The starting design is a helical minibinder of 90 residues that lays its fourth and fifth helices against immunity protein 51 of a polymorphic toxin system from Chitinophagaceae. Nothing here has been measured at the bench: structures and binding effects alike are computed predictions.

The target sequence, possibly a single domain of the protein: MERLSLEKETVHLDYTREGIPESVKNFRPNVFRDGDMYHCILGCDGDTAVFGSGNSIEEALLEWDHAYQDKMKK

The starting binder sequence: SEEERVKEVARRLIEAAENNDAKSIKEILKAYGGKFSVLEYLKEIAKLVPPQALSEIILLMMFVYLDSGEEEKAKEVEKIGKEILKIANQ

The predicted pose of the binder on its target:
Amino acid sequence: MERLSLEKETVHLDYTREGIPESVKNFRPNVFRDGDMYHCILGCDGDTAVFGSGNSIEEALLEWDHAYQDKMKK
Amino acid sequence: SEEERVKEVARRLIEAAENNDAKSIKEILKAYGGKFSVLEYLKEIAKLVPPQALSEIILLMMFVYLDSGEEEKAKEVEKIGKEILKIANQ
């Protein structure tokens, strides 16, 4: 779901902290909060973008990593 | 020169990526992907764009190769792309 950026808040990550998936450390996808959800996305198109979401930053990053790994299996 | 030709192809890839034009990316890689290595292209791209755009271009190239059935090339872009991104993000 894309929205006008005025309502989205960028989340700035400390990529050196524990628990950040290696894929996220490498590619540094955009992380932002929209309401009570966190979103992690890299790419501009549904076919060429990788997207993860969650109720926490940690969940969104893990979902992003899962989506990334799943696309690379093919 | 050889350097100028690599840089020209890199600029075309950057332009296509900026327009989210996967079809043009596919055509460029089909025509020129065998002339120079993945490393040569990604090094030139890394000179011309900030790290966030570099990540997006690498991801787009990977998926274009995967969609074309070229899994070995997609894995090569992933491997080299991660190395270049580590440098770019320092």
């Amino acid at each position: 779901m894309e929205r006008l950026s005025l309502e989205k808040e960028t989340v700035h990550l400390d990529y050196t902290r524990e628990g950040i998936p290696e894929s996220v450390k490498n590619f540094r996808p955009n992380v932002f909060r929209d309401g009570d959800m966190y979103h992690c996305i890299l790419g501009c198109d549904g076919d060429t973008a990788v997207f993860g979401s969650g109720n926490s930053i940690e969940e969104a990053l893990l979902e992003w990593d899962h989506a990334y790994q799943d696309k690379m299996k093919k | 020169s050889e350097e100028e030709r690599v840089k020209e192809v890199a600029r075309r890839l950057i332009e296509a990526a900026e327009n989210n034009d996967a079809k043009s990316i596919k055509e460029i890689l089909k025509a020129y992907g065998g002339k120079f290595s993945v490393l040569e292209y990604l090094k030139e791209i890394a000179k011309l764009v900030p790290p966030q755009a570099l990540s997006e271009i690498i991801l787009l190239m990977m998926f274009v190769y995967l969609d074309s059935g070229e899994e070995e090339k997609a894995k090569e872009v992933e491997k080299i792309g991660k190395e270049i991104l580590k440098i770019a993000n320092q």

Binder helix 4 presents I58, L59, M62 and F63 to a largely hydrophobic surface formed by target F27, L42, V50, Y68 and M72, while binder S55 hydrogen-bonds to the backbone of target F27. From helix 5, E78 hydrogen-bonds to target Y68, and K82 and L85 lie against target F27. This design is the first running best.

In the first variant, L59->E, L60->H and F63->W within the binding region are together predicted to strongly disfavor binding. Originally, binder L59 rests on target L42, V50 and Y68, binder L60 on target T48, and binder F63 on target T48, V50 and K71. The variant has no reliable placement on the target. Burying a carboxylate at position 59 is a plausible cause, though the three effects cannot be separated here.

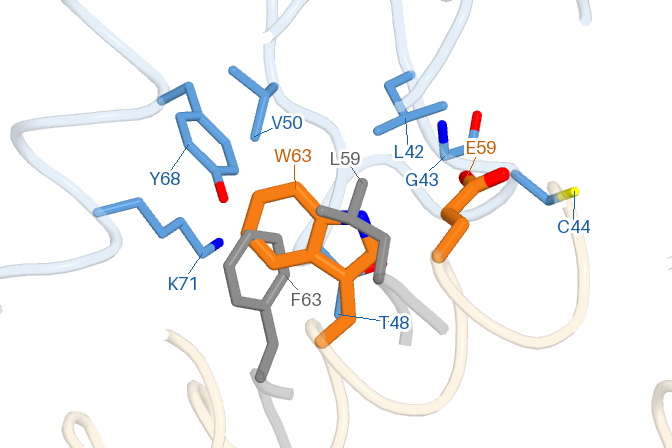
F63->W and L59->E near target L42, V50, Y68 and K71, with old side chains gray, new ones orange and target residues blue. The close-ups each come from a single predicted structure, whose polar contacts are dashed; some don't hold up in repeat predictions, and the text doesn't count them.

Following E78->F, predicted binding is greatly reduced. The glutamate hydrogen-bonds to target Y68 and leans on target M72, whereas with phenylalanine the bound arrangement becomes uncertain. The bulky ring offers the tyrosine hydroxyl no comparable partner, which probably contributes to the loss.

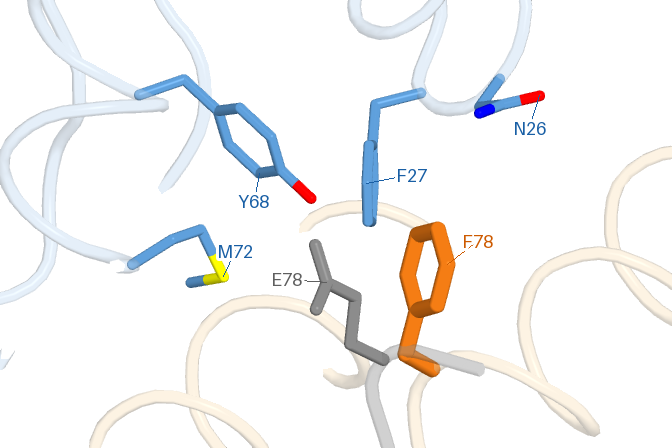
E78->F beside target N26, F27, Y68 and M72.

One would expect the L60->H variant to bind about as tightly as the running best. Histidine keeps the leucine's contact with target T48 and adds a hydrogen bond to it, while binder E71 loses touch with target K74. The new bond may only repay the cost of taking polar groups out of water. The starting design stays in place.

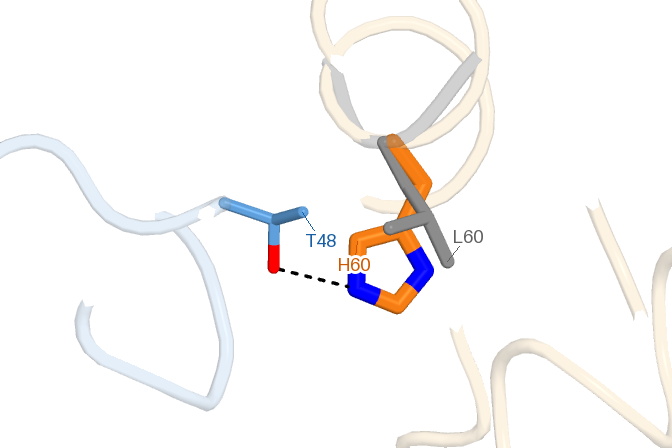
L60->H next to target T48.

F63->M, within the binding region, is predicted to favor binding. Phenylalanine touches target T48, V50 and K71; methionine retains only T48 and K71, and the contact between binder E71 and target K74 also lapses. The contacts alone do not explain the gain, although a flexible side chain may fit here with less strain than a rigid ring. This variant becomes the running best.

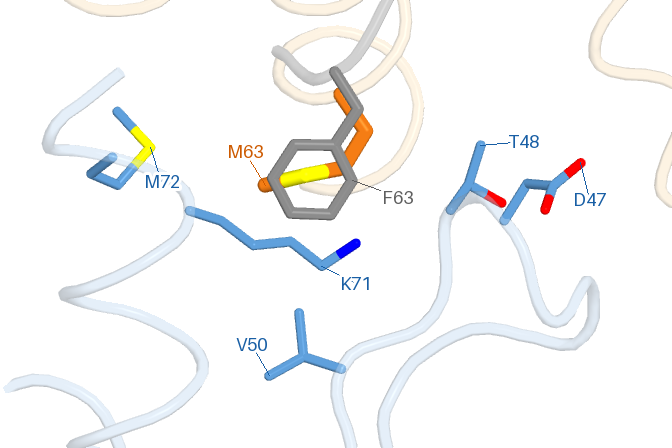
F63->M among target D47, T48, V50, K71 and M72.

After E71->F, computed binding is essentially unaltered. Binder E71 only grazes target M72 and K73, while the phenylalanine settles against target K74. That lysine ends the target chain and may be too mobile to reward the contact. The running best is unchanged.

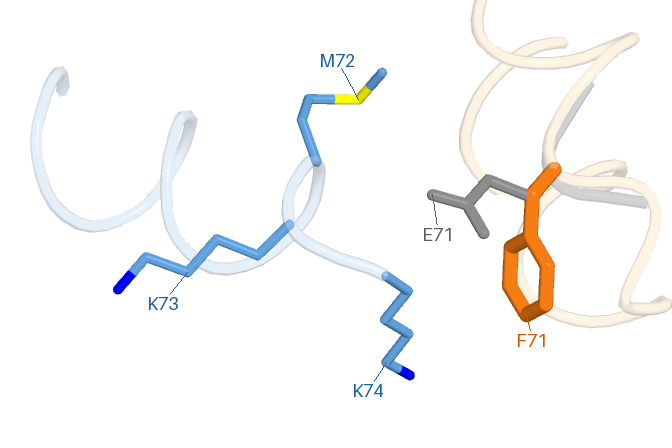
E71->F near target M72, K73 and K74.

One would expect the variant combining I25->F, E40->L and E71->F to bind more tightly than the running best. Binder F71 again reaches target K74, but positions 25 and 40, in binder helices 2 and 3, make no lasting target contact before or after. Elsewhere, binder L59 gains contact with target F27, and binder L66 with target K71. Since E71->F alone is neutral, the other substitutions may help by adjusting how the helices pack, though neither is tested separately. All three are carried forward.

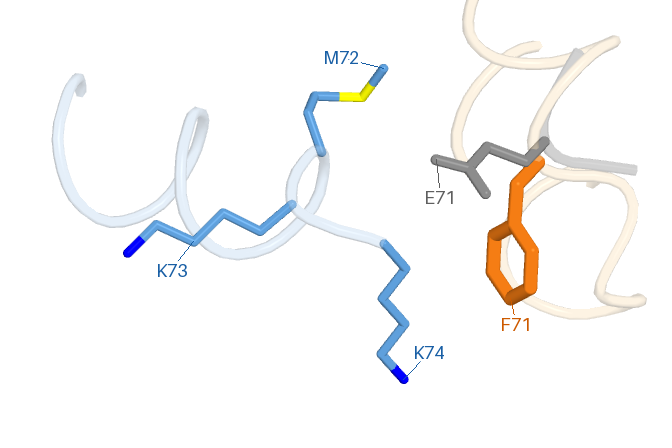
E71->F, from the triple substitution, beside target M72, K73 and K74.

Q52->N, in binder helix 4, has a neutral influence on predicted binding and is not retained. Glutamine hydrogen-bonds to target N30, while asparagine, one methylene shorter, merely brushes target N30 and L42. The bond therefore seems to contribute little, perhaps because water readily replaces it.

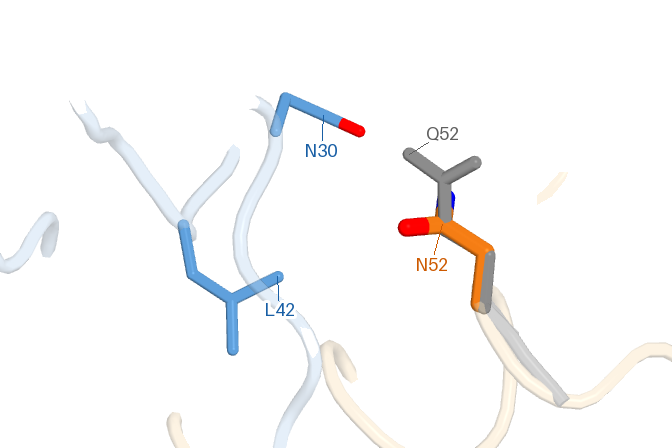
Q52->N opposite target N30 and L42.

Following I58->Y, E78->I and K82->Y, modelled binding falls sharply. In the running best, binder I58 sits against target F27, binder E78 engages target Y68 and M72, and binder K82 skims target N26. No dependable complex emerges for the variant, which is set aside. Losing the hydrogen bond at position 78 would fit the result of E78->F, but crowding by either tyrosine could also be responsible.

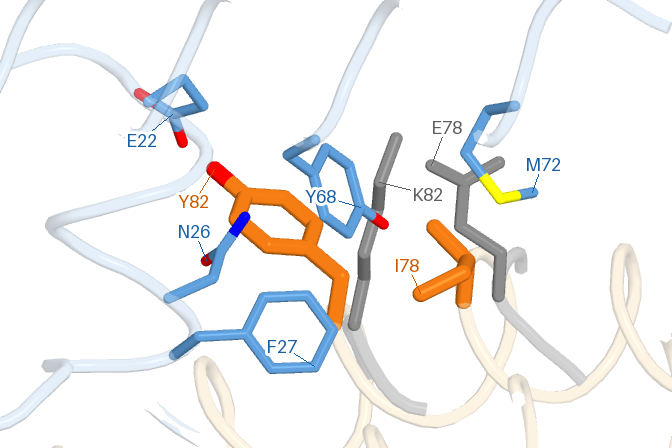
K82->Y and E78->I, overlaid on the earlier design's pose, near target E22, N26, F27, Y68 and M72.

The L59->N variant would be expected to bind far more weakly than the running best. Leucine nestles among target F27, L42, V50 and Y68, and with asparagine the binder can no longer be placed with confidence. The side chains are similar in shape, so the likely fault is a polar amide in hydrophobic surroundings, consistent with the earlier variant containing L59->E. Leucine stays.

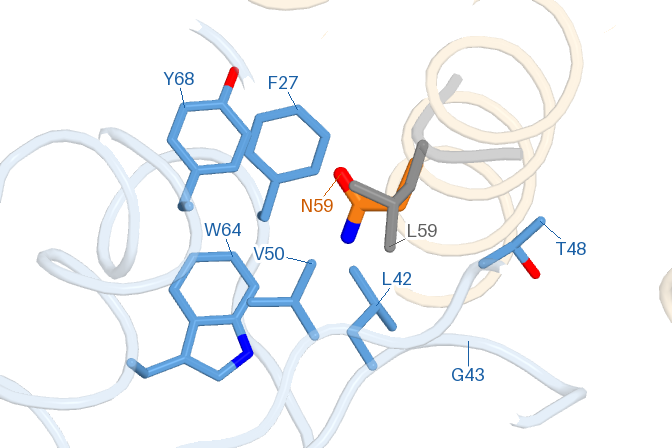
L59->N, overlaid on the earlier design's pose, amid target F27, L42, V50, W64 and Y68.

L85->F, within the binding region, is predicted to disfavor binding and is not adopted. Both side chains lie against target N26 and F27, so no lost partner accounts for the decline. The broader, flatter ring may simply fit this surface less well.

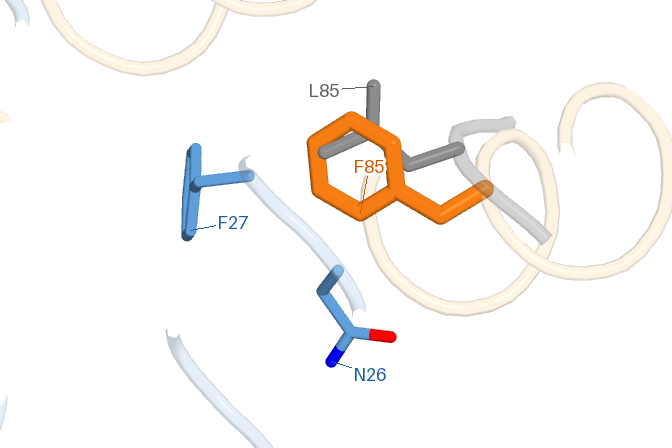
L85->F against target N26 and F27.

With F71->W, predicted binding stays about the same. Tryptophan rests on target K74 as phenylalanine does, and binder K75 picks up a contact with target M72. More aromatic surface near the target's terminus apparently adds little, and the binder keeps F71.

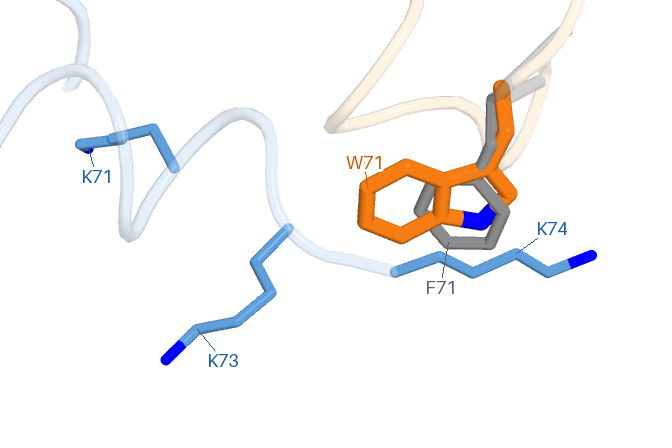
F71->W near target K71, K73 and K74.

One would expect the K82->I variant to hold the target more tightly than the running best does. Lysine makes only glancing contact with target N26, whereas isoleucine meets target F27, joining binder I58, L59, M62 and L85 around that residue. A compact hydrocarbon probably completes this hydrophobic cluster better than a long, charged chain. The variant becomes the running best.

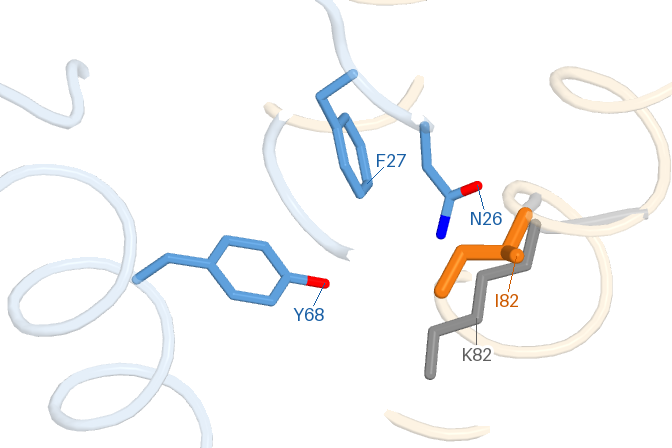
K82->I beside target N26, F27 and Y68.

Together, N19->Q, K75->R and L85->F are predicted to disfavor binding. Binder position 19 has no persistent target contact in either form. Arginine preserves the hydrogen bond that binder K75 now makes to the backbone of target M72 and adds packing there, and binder F85 reaches target R28 as well as N26 and F27. However, binder L66 parts from target K71, and binder N89 loses its hydrogen bond to the backbone of target N26. L85->F is the likeliest cause, being unfavorable alone, and none of the three is kept.

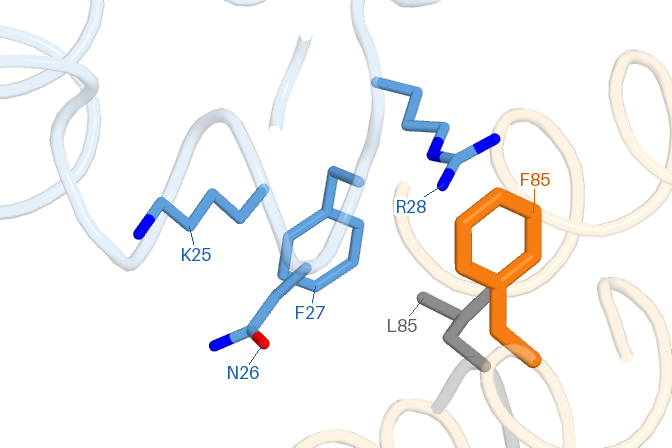
L85->F alongside target K25, N26, F27 and R28.

Following E78->Q, computed binding is much the same, and binder E78 remains. Glutamine preserves both the hydrogen bond to target Y68 and the contact with target M72. Set beside the phenylalanine and isoleucine variants, this suggests that the position needs a hydrogen-bonding group of suitable reach, with or without a charge.

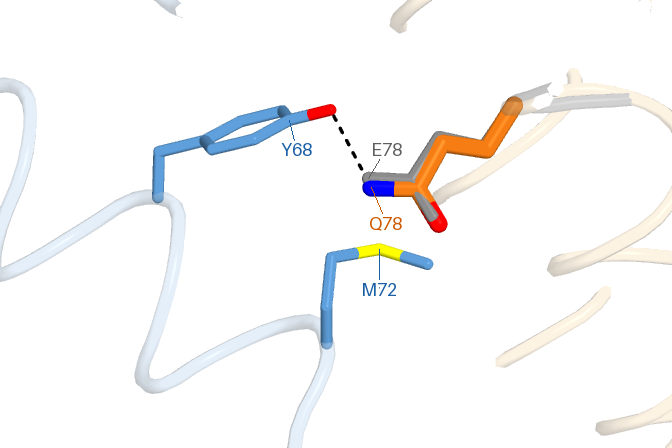
E78->Q facing target Y68 and M72.

One would expect F71->W, now made in the binder carrying I82, to leave the target bound about as tightly as before. Either ring lies on target K74, so the larger one again finds no new partner. The running best is unchanged.

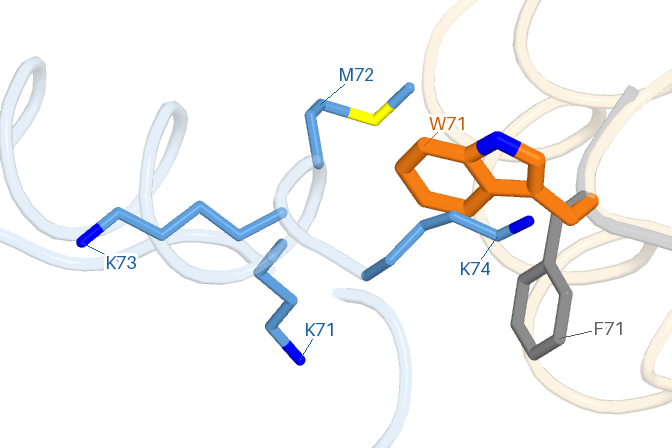
F71->W beside target K71, M72, K73 and K74.

N89->W, near the binder's C-terminus, is predicted to have a neutral influence on binding and is not carried forward. Like asparagine, tryptophan hydrogen-bonds to the backbone of target N26 and contacts target R28. The end of the helix seems to have room for extra bulk without profiting from it.

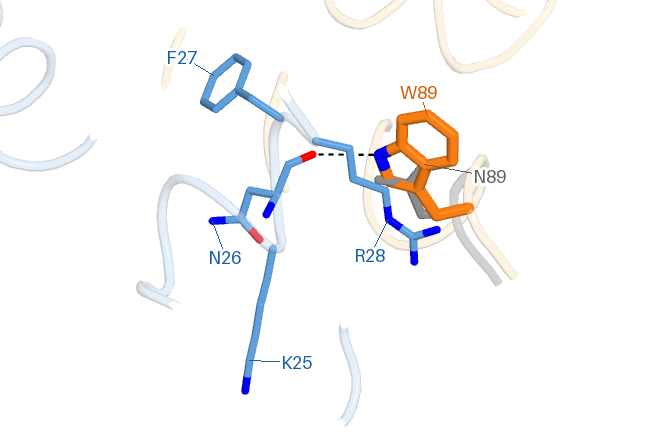
N89->W near target K25, N26, F27 and R28.

The best design overall carries I25->F, E40->L, F63->M, E71->F and K82->I. It is predicted to bind far better than the starting design, and its interface is modelled with confidence.

Its sequence: SEEERVKEVARRLIEAAENNDAKSFKEILKAYGGKFSVLLYLKEIAKLVPPQALSEIILLMMMVYLDSGEFEKAKEVEKIGIEILKIANQ

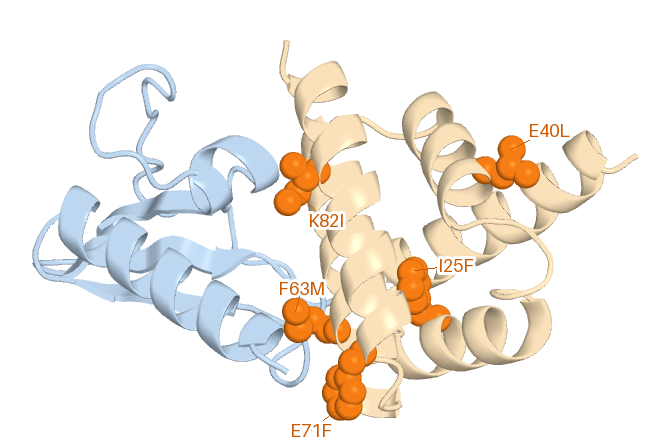
The final complex, with the target pale blue, the binder pale orange and the side chains that differ from the start as orange spheres.

The predictions favor a binder that covers target F27 and the adjoining L42, V50 and Y68 with aliphatic side chains. Binder L59 is central, supported by I58, M62, I82 and L85, and methionine is preferred to phenylalanine at position 63. Position 78 calls for a hydrogen-bonding partner for target Y68, either glutamate or glutamine. Binder F25, L40 and F71 are favored as a set, while the single substitutions tried at positions 52, 60, 71 and 89 make little difference. The changes to avoid are a polar residue at 59, a nonpolar one at 78 and phenylalanine at 85.